# Nanobody replacements against a putative uroporphyrin-III C-methyltransferase

A proline set within a helix marked this site on a putative uroporphyrin-III C-methyltransferase from Pseudomonadota, where helices, loops and short strands meet. The binder was a 116-residue nanobody. All structures and outcomes here came from computational prediction, and none was tested experimentally.

Target sequence: MAVSANRIVLQRIYDVHPPYKTNTFMVDRLWPRGISKTRLDGVVWLKEVAPENELRQWFHQCLNWPEFVVRYQTQLNSSNAWQPLLEVLKQHPITLLYGSRDTEQNHAMVLRDFLLSKLD

Starting nanobody: QVQLQESGGGLVQAGGSLRLSCAASGNISDILFIGWYRQAPGKEREFVAGILPTLITYADSVKGRFTISRDNAKNTVYLQMNSLKPEDTAVYYCAAVLQSSAQIYWGQGTQVTVSS

Predicted structure:
């Protein structure tokens, strides 16, 4: 159980520096403010797995986390953008980088839980 | 939008080799992931091999026998299949995920049959 719990590592972009493991993905829709291109060398940017602009803007207005989780899960269920992440995850641990200051309630946590639910 | 066209399938004896090709056209500069899936009769479609910008990954069942590669000048992805086994018999599909789209694009498929 500890091994499967550690298959997806979440790290805040602003707290990490290269070099990155080869299975490291940036999962924000927008490029993180103040971060140079070379700061993320070796990281694969998967912007389409991130919350859509409308959902992100809505959440900024209300900060309703439980409803955000439901809406983001709905987006993920209607999309295949996460499929490459799942295929890598079946073979190797992965790292997801996110920009949010909130390390306890961010979209990367929802994405992690979604991907883990797809493993059988 | 991208179009994918597979070729190179056929009949081969166990232990033999085949090379599949997937020619990509359309918004090819937007491809984030490209790779191969396969579907045997009566089974679900399964991942075989794929290319992301920084890594290549393989299913355990083909690791060491199959090699995926990309020729950017020809916009073509190859699957070199060596040491083929009857259990590799399937329709092989090329698949792509674009940077700007949430959808997977599929080719038409190419039949690979490995006789014992």
């Amino acid at each position: 159980m500890a091994v499967s719990a550690n298959r997806i590592v979440l790290q805040r972009i602003y707290d990490v520096h290269p070099p990155y493991k080869t299975n490291t993905f940036m999962v924000d829709r927008l490029w993180p403010r103040g971060i140079s291109k070379t700061r993320l060398d070796g990281v694969v940017w998967l912007k389409e797995v991130a919350p859509e602009n409308e959902l992100r803007q809505w959440f900024h207005q209300c900060l309703n986390w439980p409803e955000f989780v439901v809406r983001y899960q709905t987006q993920l269920n209607s999309s295949n953008a996460w499929q490459p992440l799942l295929e890598v995850l079946k073979q190797h641990p992965i790292t997801l980088l996110y920009g949010s200051r909130d390390t306890e309630q961010n979209h990367a946590m929802v994405l992690r839980d979604f991907l883990l639910s797809k493993l059988d | 939008q991208v179009q994918l066209q597979e070729s190179g399938g056929g009949l081969v004896q166990a232990g033999g080799s085949l090379r599949l090709s997937c020619a990509a056209s359309g918004n090819i500069s937007d491809i984030l992931f490209i790779g191969w899936y396969r579907q045997a009769p009566g089974k679900e479609r399964e991942f075989v091999a794929g290319i992301l910008p920084t890594l290549i990954t393989y299913a355990d069942s083909v690791k060491g026998r199959f090699t995926i590669s990309r020729d950017n000048a020809k916009n073509t992805v190859y699957l070199q299949m060596n040491s083929l086994k009857p259990e590799d018999t399937a329709v092989y599909y090329c698949a792509a995920v674009l940077q700007s789209s949430a959808q997977i694009y599929w080719g038409q498929g190419t039949q690979v049959t490995v006789s014992s």

Residues are numbered sequentially along each chain, without an antibody numbering scheme. Each candidate carried one nanobody replacement and was compared with the template, the best design up to that point.

## A102G

Ala102 in CDR3 rested against target Ser79 and made backbone-to-backbone hydrogen bonds with Asn80 and Ala81. Predicted affinity for the target fell after A102G. No reliable pose emerged. Glycine can make the same backbone bonds, but losing the methyl group may have loosened the loop and its fit against Ser79.

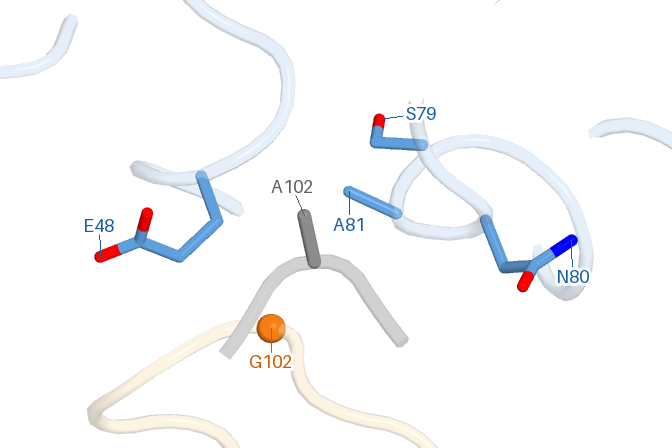
A102G near target Glu48, Ser79, Asn80 and Ala81, with the old side chain in gray, the new one in orange and target residues in blue. The close-ups each come from a single predicted structure, whose polar contacts are dashed; the text counts only contacts that most of the models share.

## A102Y

The same alanine, paired with the target's backbone, became tyrosine. The modelled interaction lost strength against the template, and the binder's placement was uncertain. Where two backbones lie this close, an aromatic ring probably has little room.

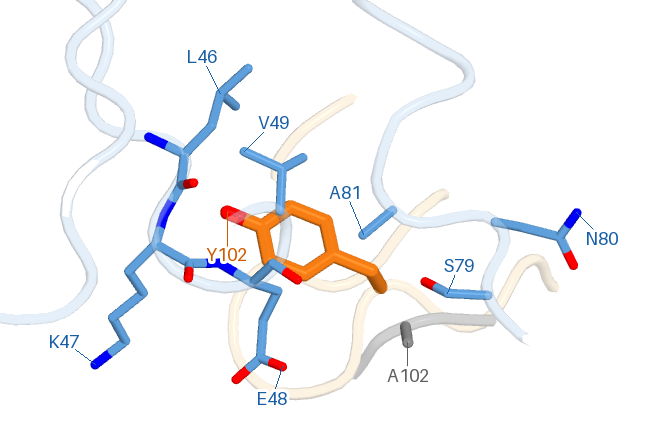
A102Y laid onto the template's pose, with target Leu46 to Val49 and Ser79 to Ala81.

## I104N

Ile104 in CDR3 lay against target Asn80 and Gln83. Set against the template, the I104N variant was a weaker predicted binder. It had no dependable pose. Although both neighbors are polar, isoleucine may have supplied a close fit that an amide could not.

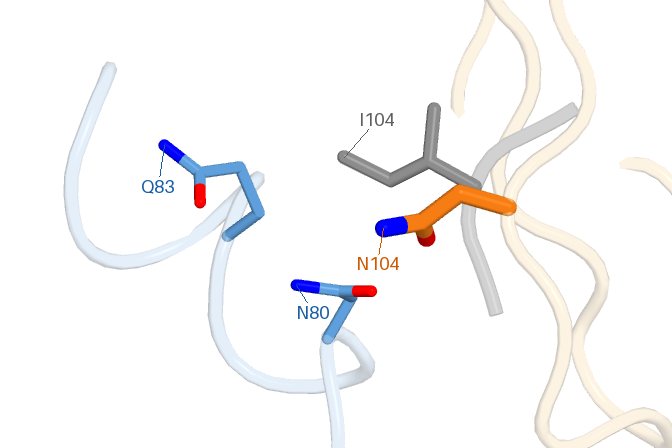
I104N laid onto the template's pose, beside target Asn80 and Gln83.

## S100E

Ser100 in CDR3 only grazed target Glu48. The prediction marked S100E as probably a worse binder. The complex could not be modelled with confidence, and repulsion between the new glutamate and Glu48 is a plausible cause.

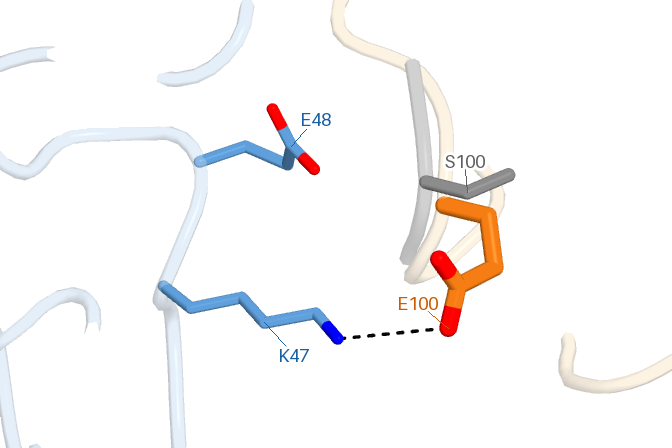
S100E near target Lys47 and Glu48.

## F33D

Phe33 in CDR1 sat against target Pro84. Computed affinity was reduced after F33D, and no trustworthy pose was found. Aromatic rings pair well with proline, whereas aspartate would offer that nonpolar surface a charge that is costly to bury.

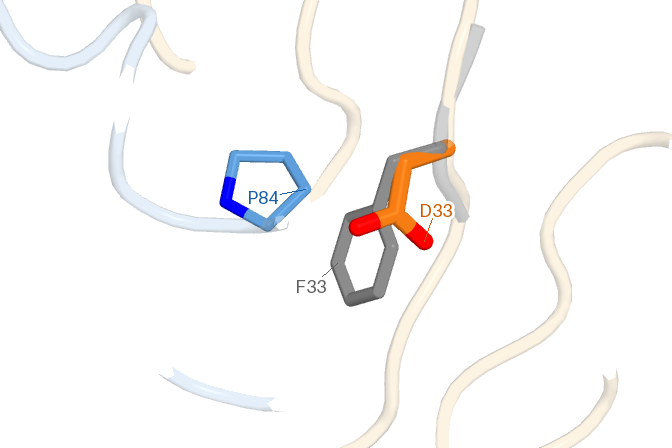
F33D laid onto the template's pose, beside target Pro84.

## V97Y

Val97 in CDR3 also touched target Pro84. The V97Y variant made a weaker predicted interaction than the template. Its position on the target was unresolved, perhaps because tyrosine was too large for the space beside the proline.

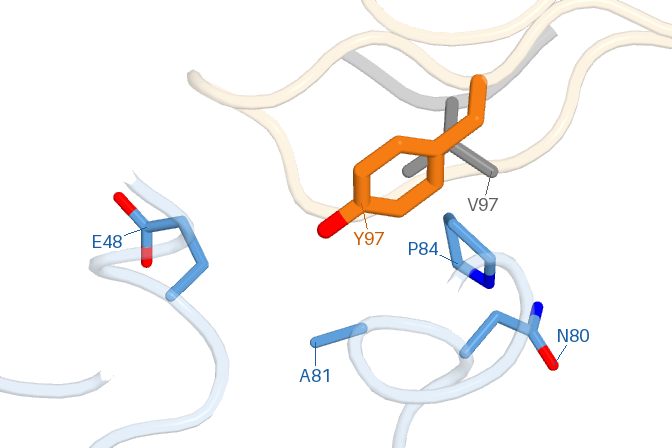
V97Y among target Glu48, Asn80, Ala81 and Pro84.

## L55Y

Leu55 in CDR2 leaned on target Asn23. Compared with the template, L55Y was expected to bind less tightly. The model settled on no convincing arrangement, and the long, rigid ring may have crowded this part of the site.

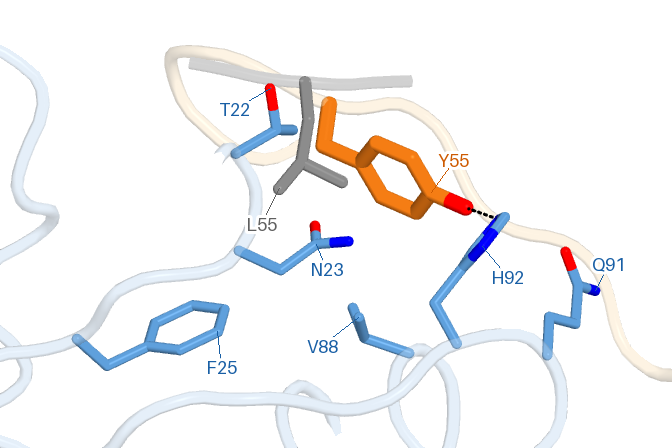
L55Y among target Thr22, Asn23, Phe25, Val88, Gln91 and His92.

## T57E

Thr57 in CDR2 brushed target Val88, Gln91 and His92. T57E was computed to be a likely step down in binding. No secure pose resulted. A longer, charged side chain may have suited neither nonpolar Val88 nor the acidic Glu87 next to it.

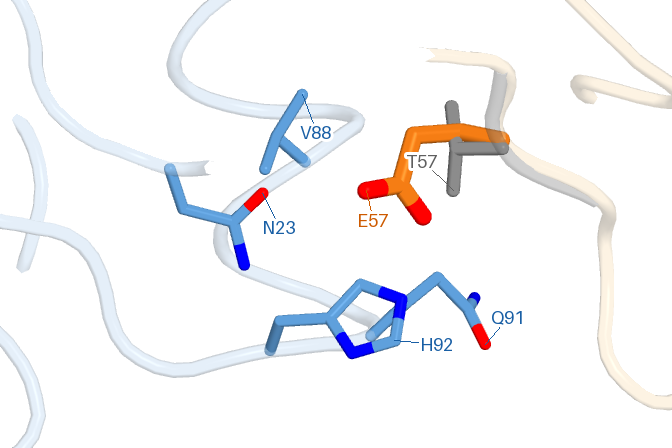
T57E laid onto the template's pose, near target Asn23, Val88, Gln91 and His92.

## A59D

Ala59 in CDR2 made only marginal contact with target Gln91. Predicted affinity dropped after A59D, and the binding geometry was uncertain. So light a contact does not explain the loss.

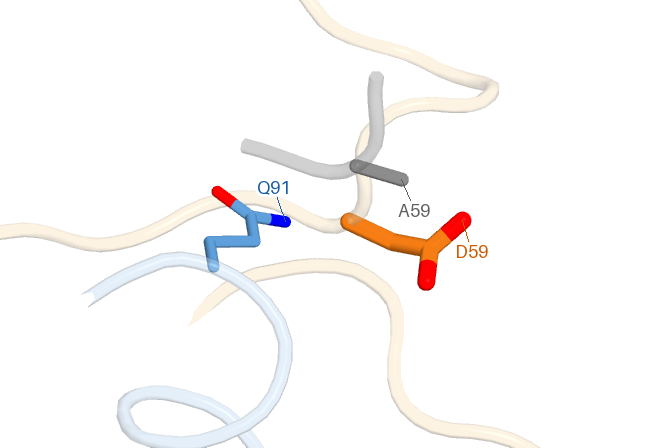
A59D beside target Gln91.

## S101R

Ser101 in CDR3 was just within reach of target Glu48. With S101R, the modelled interaction weakened relative to the template. Arginine could in principle pair with glutamate, but there was no reliable pose to show such a bridge, and the reason remained unclear.

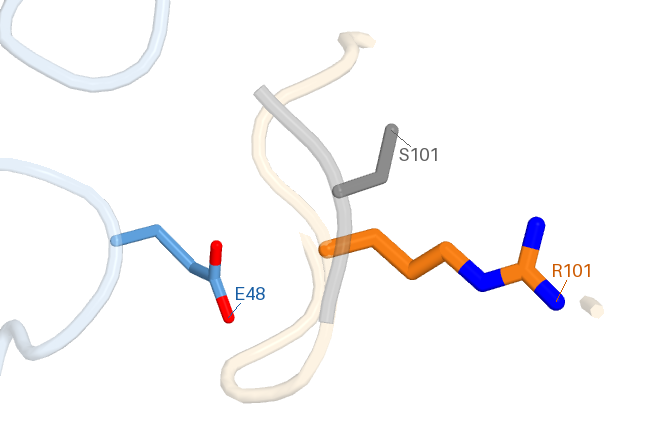
S101R beside target Glu48.

## P53G

Pro53 in CDR2 rested on target Val44. Set against the template, the P53G variant was a stronger predicted binder, and it became the new template.

Gly53 kept no consistent target contact. Elsewhere on the nanobody, Thr57 came to lie against target Gln91, and framework Lys63 hydrogen-bonded to that same residue. Binder Tyr37 lost its hydrogen bond and packing with target Glu87, and binder Thr54 left Val44. Removing proline's backbone constraint probably let the binder settle toward Gln91.

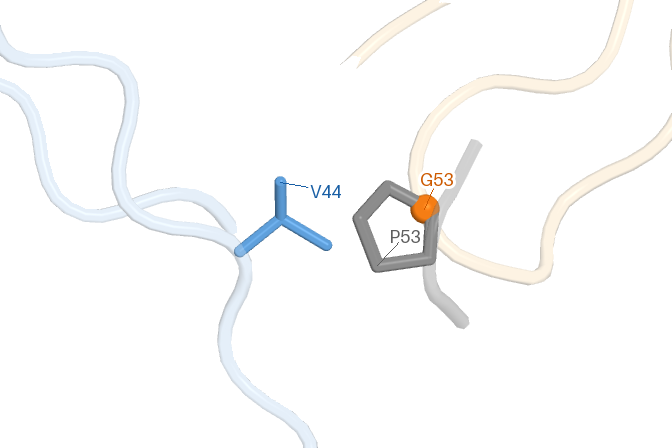
P53G beside target Val44.

## A102F

In the P53G template, binder Ala102 kept its backbone hydrogen bond with target Ala81. The prediction for A102F was a much worse binder, with no credible pose. Together with the glycine and tyrosine results, this suggested a tight spot where a methyl group helps and a ring does not fit.

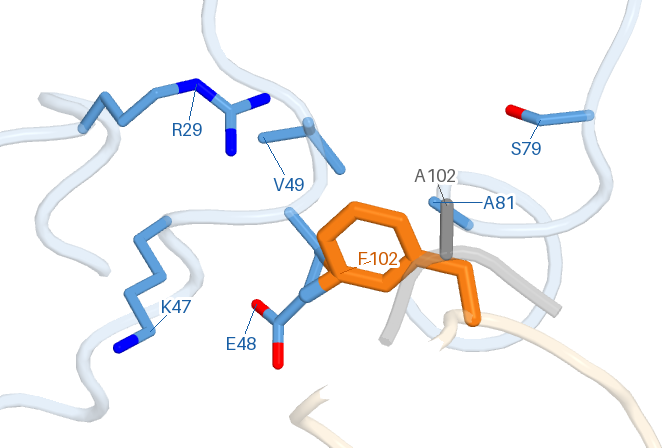
A102F among target Arg29, Lys47, Glu48, Val49, Ser79 and Ala81.

## L55T

Binder Leu55 now touched target Asn23 and Phe25. Predicted affinity improved after L55T, which was carried forward with P53G.

Thr55 gave up Phe25 but hydrogen-bonded to Asn23 and nestled against both Asn23 and Val88. Binder Leu52 also reached Val88. Threonine offers a hydroxyl for the amide and a methyl group for the valine, and its small size may have allowed a closer approach than leucine or tyrosine did.

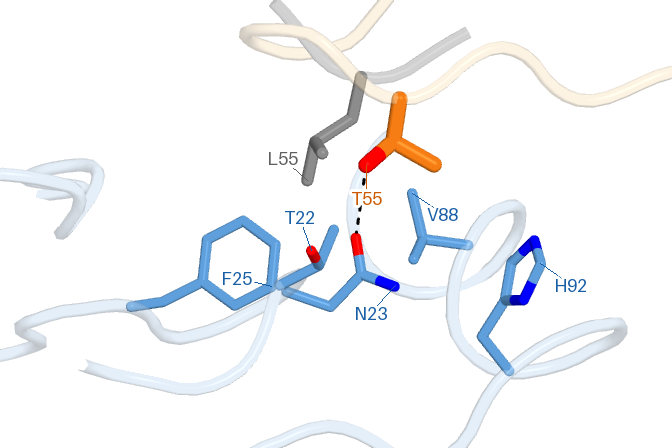
L55T among target Thr22, Asn23, Phe25, Val88 and His92.

## L32I

Leu32 in CDR1 lay across target Val44 and Leu46. The modelled interaction of the L32I variant gained greatly in strength, and this candidate became the template.

Ile32 kept only Val44, while new contacts appeared elsewhere: binder Leu52 with target Leu85, Val97 with Ala81, and Gln99 with Trp45. Isoleucine is about as hydrophobic as leucine but branches nearer the backbone. That shape may have let the neighboring loops seat more closely.

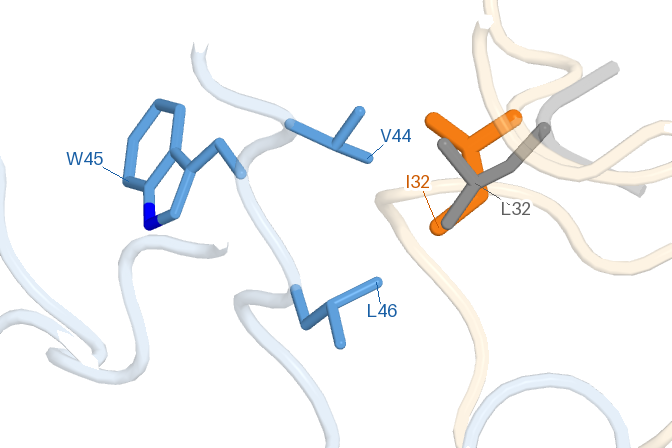
L32I beside target Val44, Trp45 and Leu46.

## Y58I

Tyr58 in CDR2 hydrogen-bonded through its backbone to target Gln91. Set against the template, the Y58I variant was a roughly equivalent predicted binder and was not kept. Ile58 preserved the bond, although binder Thr57 lost its contact with Gln91. The side chain probably mattered little because the backbone made the interaction.

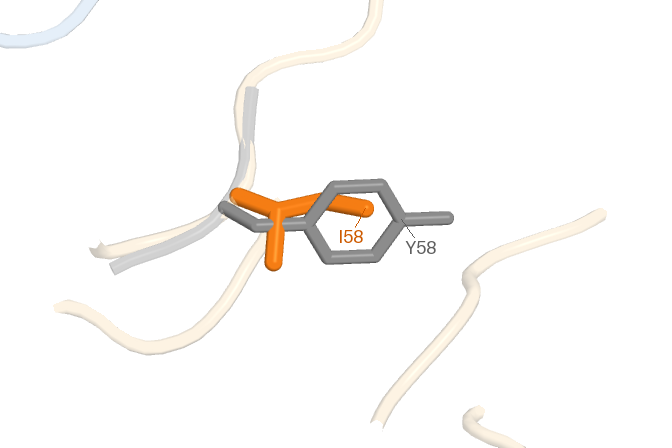
Y58I, with no target residue close enough to be drawn.

## T57V

Binder Thr57 sat against target Glu87 and Gln91. T57V was computed to be a probably neutral change, so the template stayed. Val57 held those contacts and added Val88. Valine closely matches threonine in shape, so a compact side chain seemed to matter more than the hydroxyl, consistent with the earlier glutamate result.

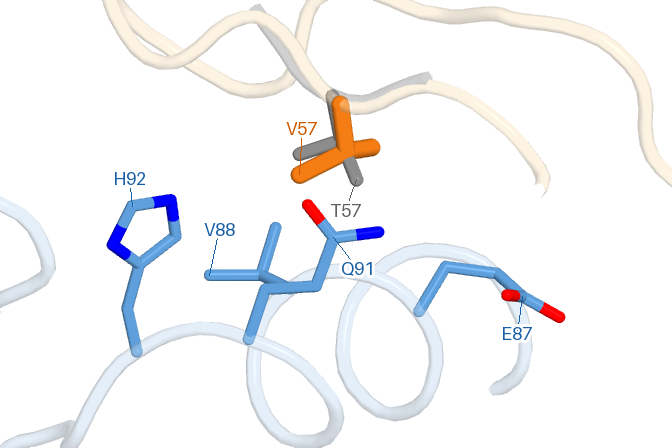
T57V among target Glu87, Val88, Gln91 and His92.

## Q99N

Gln99 in CDR3 lay against target Trp45 and hydrogen-bonded to its backbone. Predicted affinity declined after Q99N, and glutamine was retained.

Asn99 bonded to the backbone of Trp45 and Lys47, and its packing moved from the tryptophan to the lysine. Binder Lys63 lost its bond to target Gln91, and Ile104 lost its backbone bond to Asn80. The shorter side chain may have shifted the binder at the expense of these distant contacts.

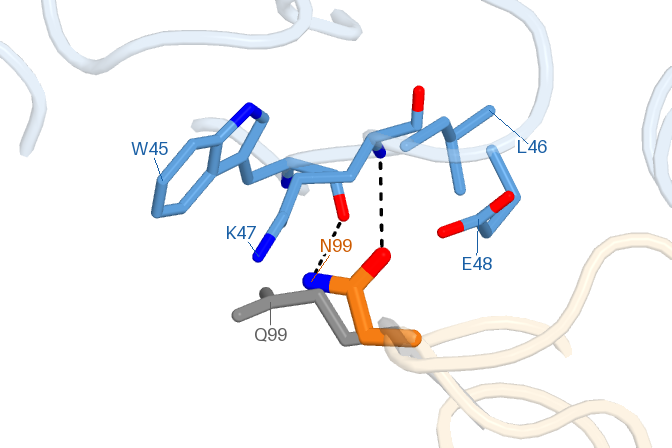
Q99N beside target Trp45, Leu46, Lys47 and Glu48.

## The best design

The best design combined P53G, L55T and L32I. Its interface was modelled with confidence, and its predicted binding was far better than that of the starting nanobody.

Final nanobody: QVQLQESGGGLVQAGGSLRLSCAASGNISDIIFIGWYRQAPGKEREFVAGILGTTITYADSVKGRFTISRDNAKNTVYLQMNSLKPEDTAVYYCAAVLQSSAQIYWGQGTQVTVSS

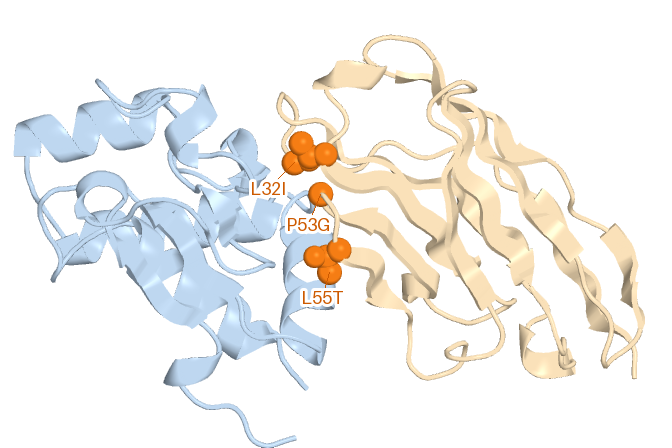
The whole final complex, with the target in pale blue, the binder in pale orange and side chains that differ from the start as orange spheres.

## What this target wants from a binder

The predictions favored a close nonpolar fit around target Pro84, Leu85, Val88 and Phe25. Binder Phe33 and Val97 met the proline, and Leu52 spanned the whole patch. Branched Ile32 suited target Val44, while framework Phe47 lay against Glu87.

In CDR2, they favored flexible glycine at position 53, small hydrogen-bonding threonine at 55 for target Asn23, and compact threonine or valine at 57. Target Gln91 bonded to binder Lys63 and to the backbone at 58, where tyrosine and isoleucine served about equally.

In CDR3, they favored glutamine's reach at 99 toward target Trp45, alanine at 102 for backbone pairing with Asn80 and Ala81, and isoleucine at 104 against Asn80 and Gln83. Binder Gln103 added a hydrogen bond to the backbone of target Ser78.

The predictions argued against aromatic rings at binder positions 55, 97 and 102, glycine at 102, and asparagine at 99 or 104. They also disfavored the charges tried on the starting design: acids at 33, 57, 59 and 100, and arginine at 101. The predicted gains came from uncharged replacements of equal or smaller size, each accompanied by new contacts elsewhere in the interface.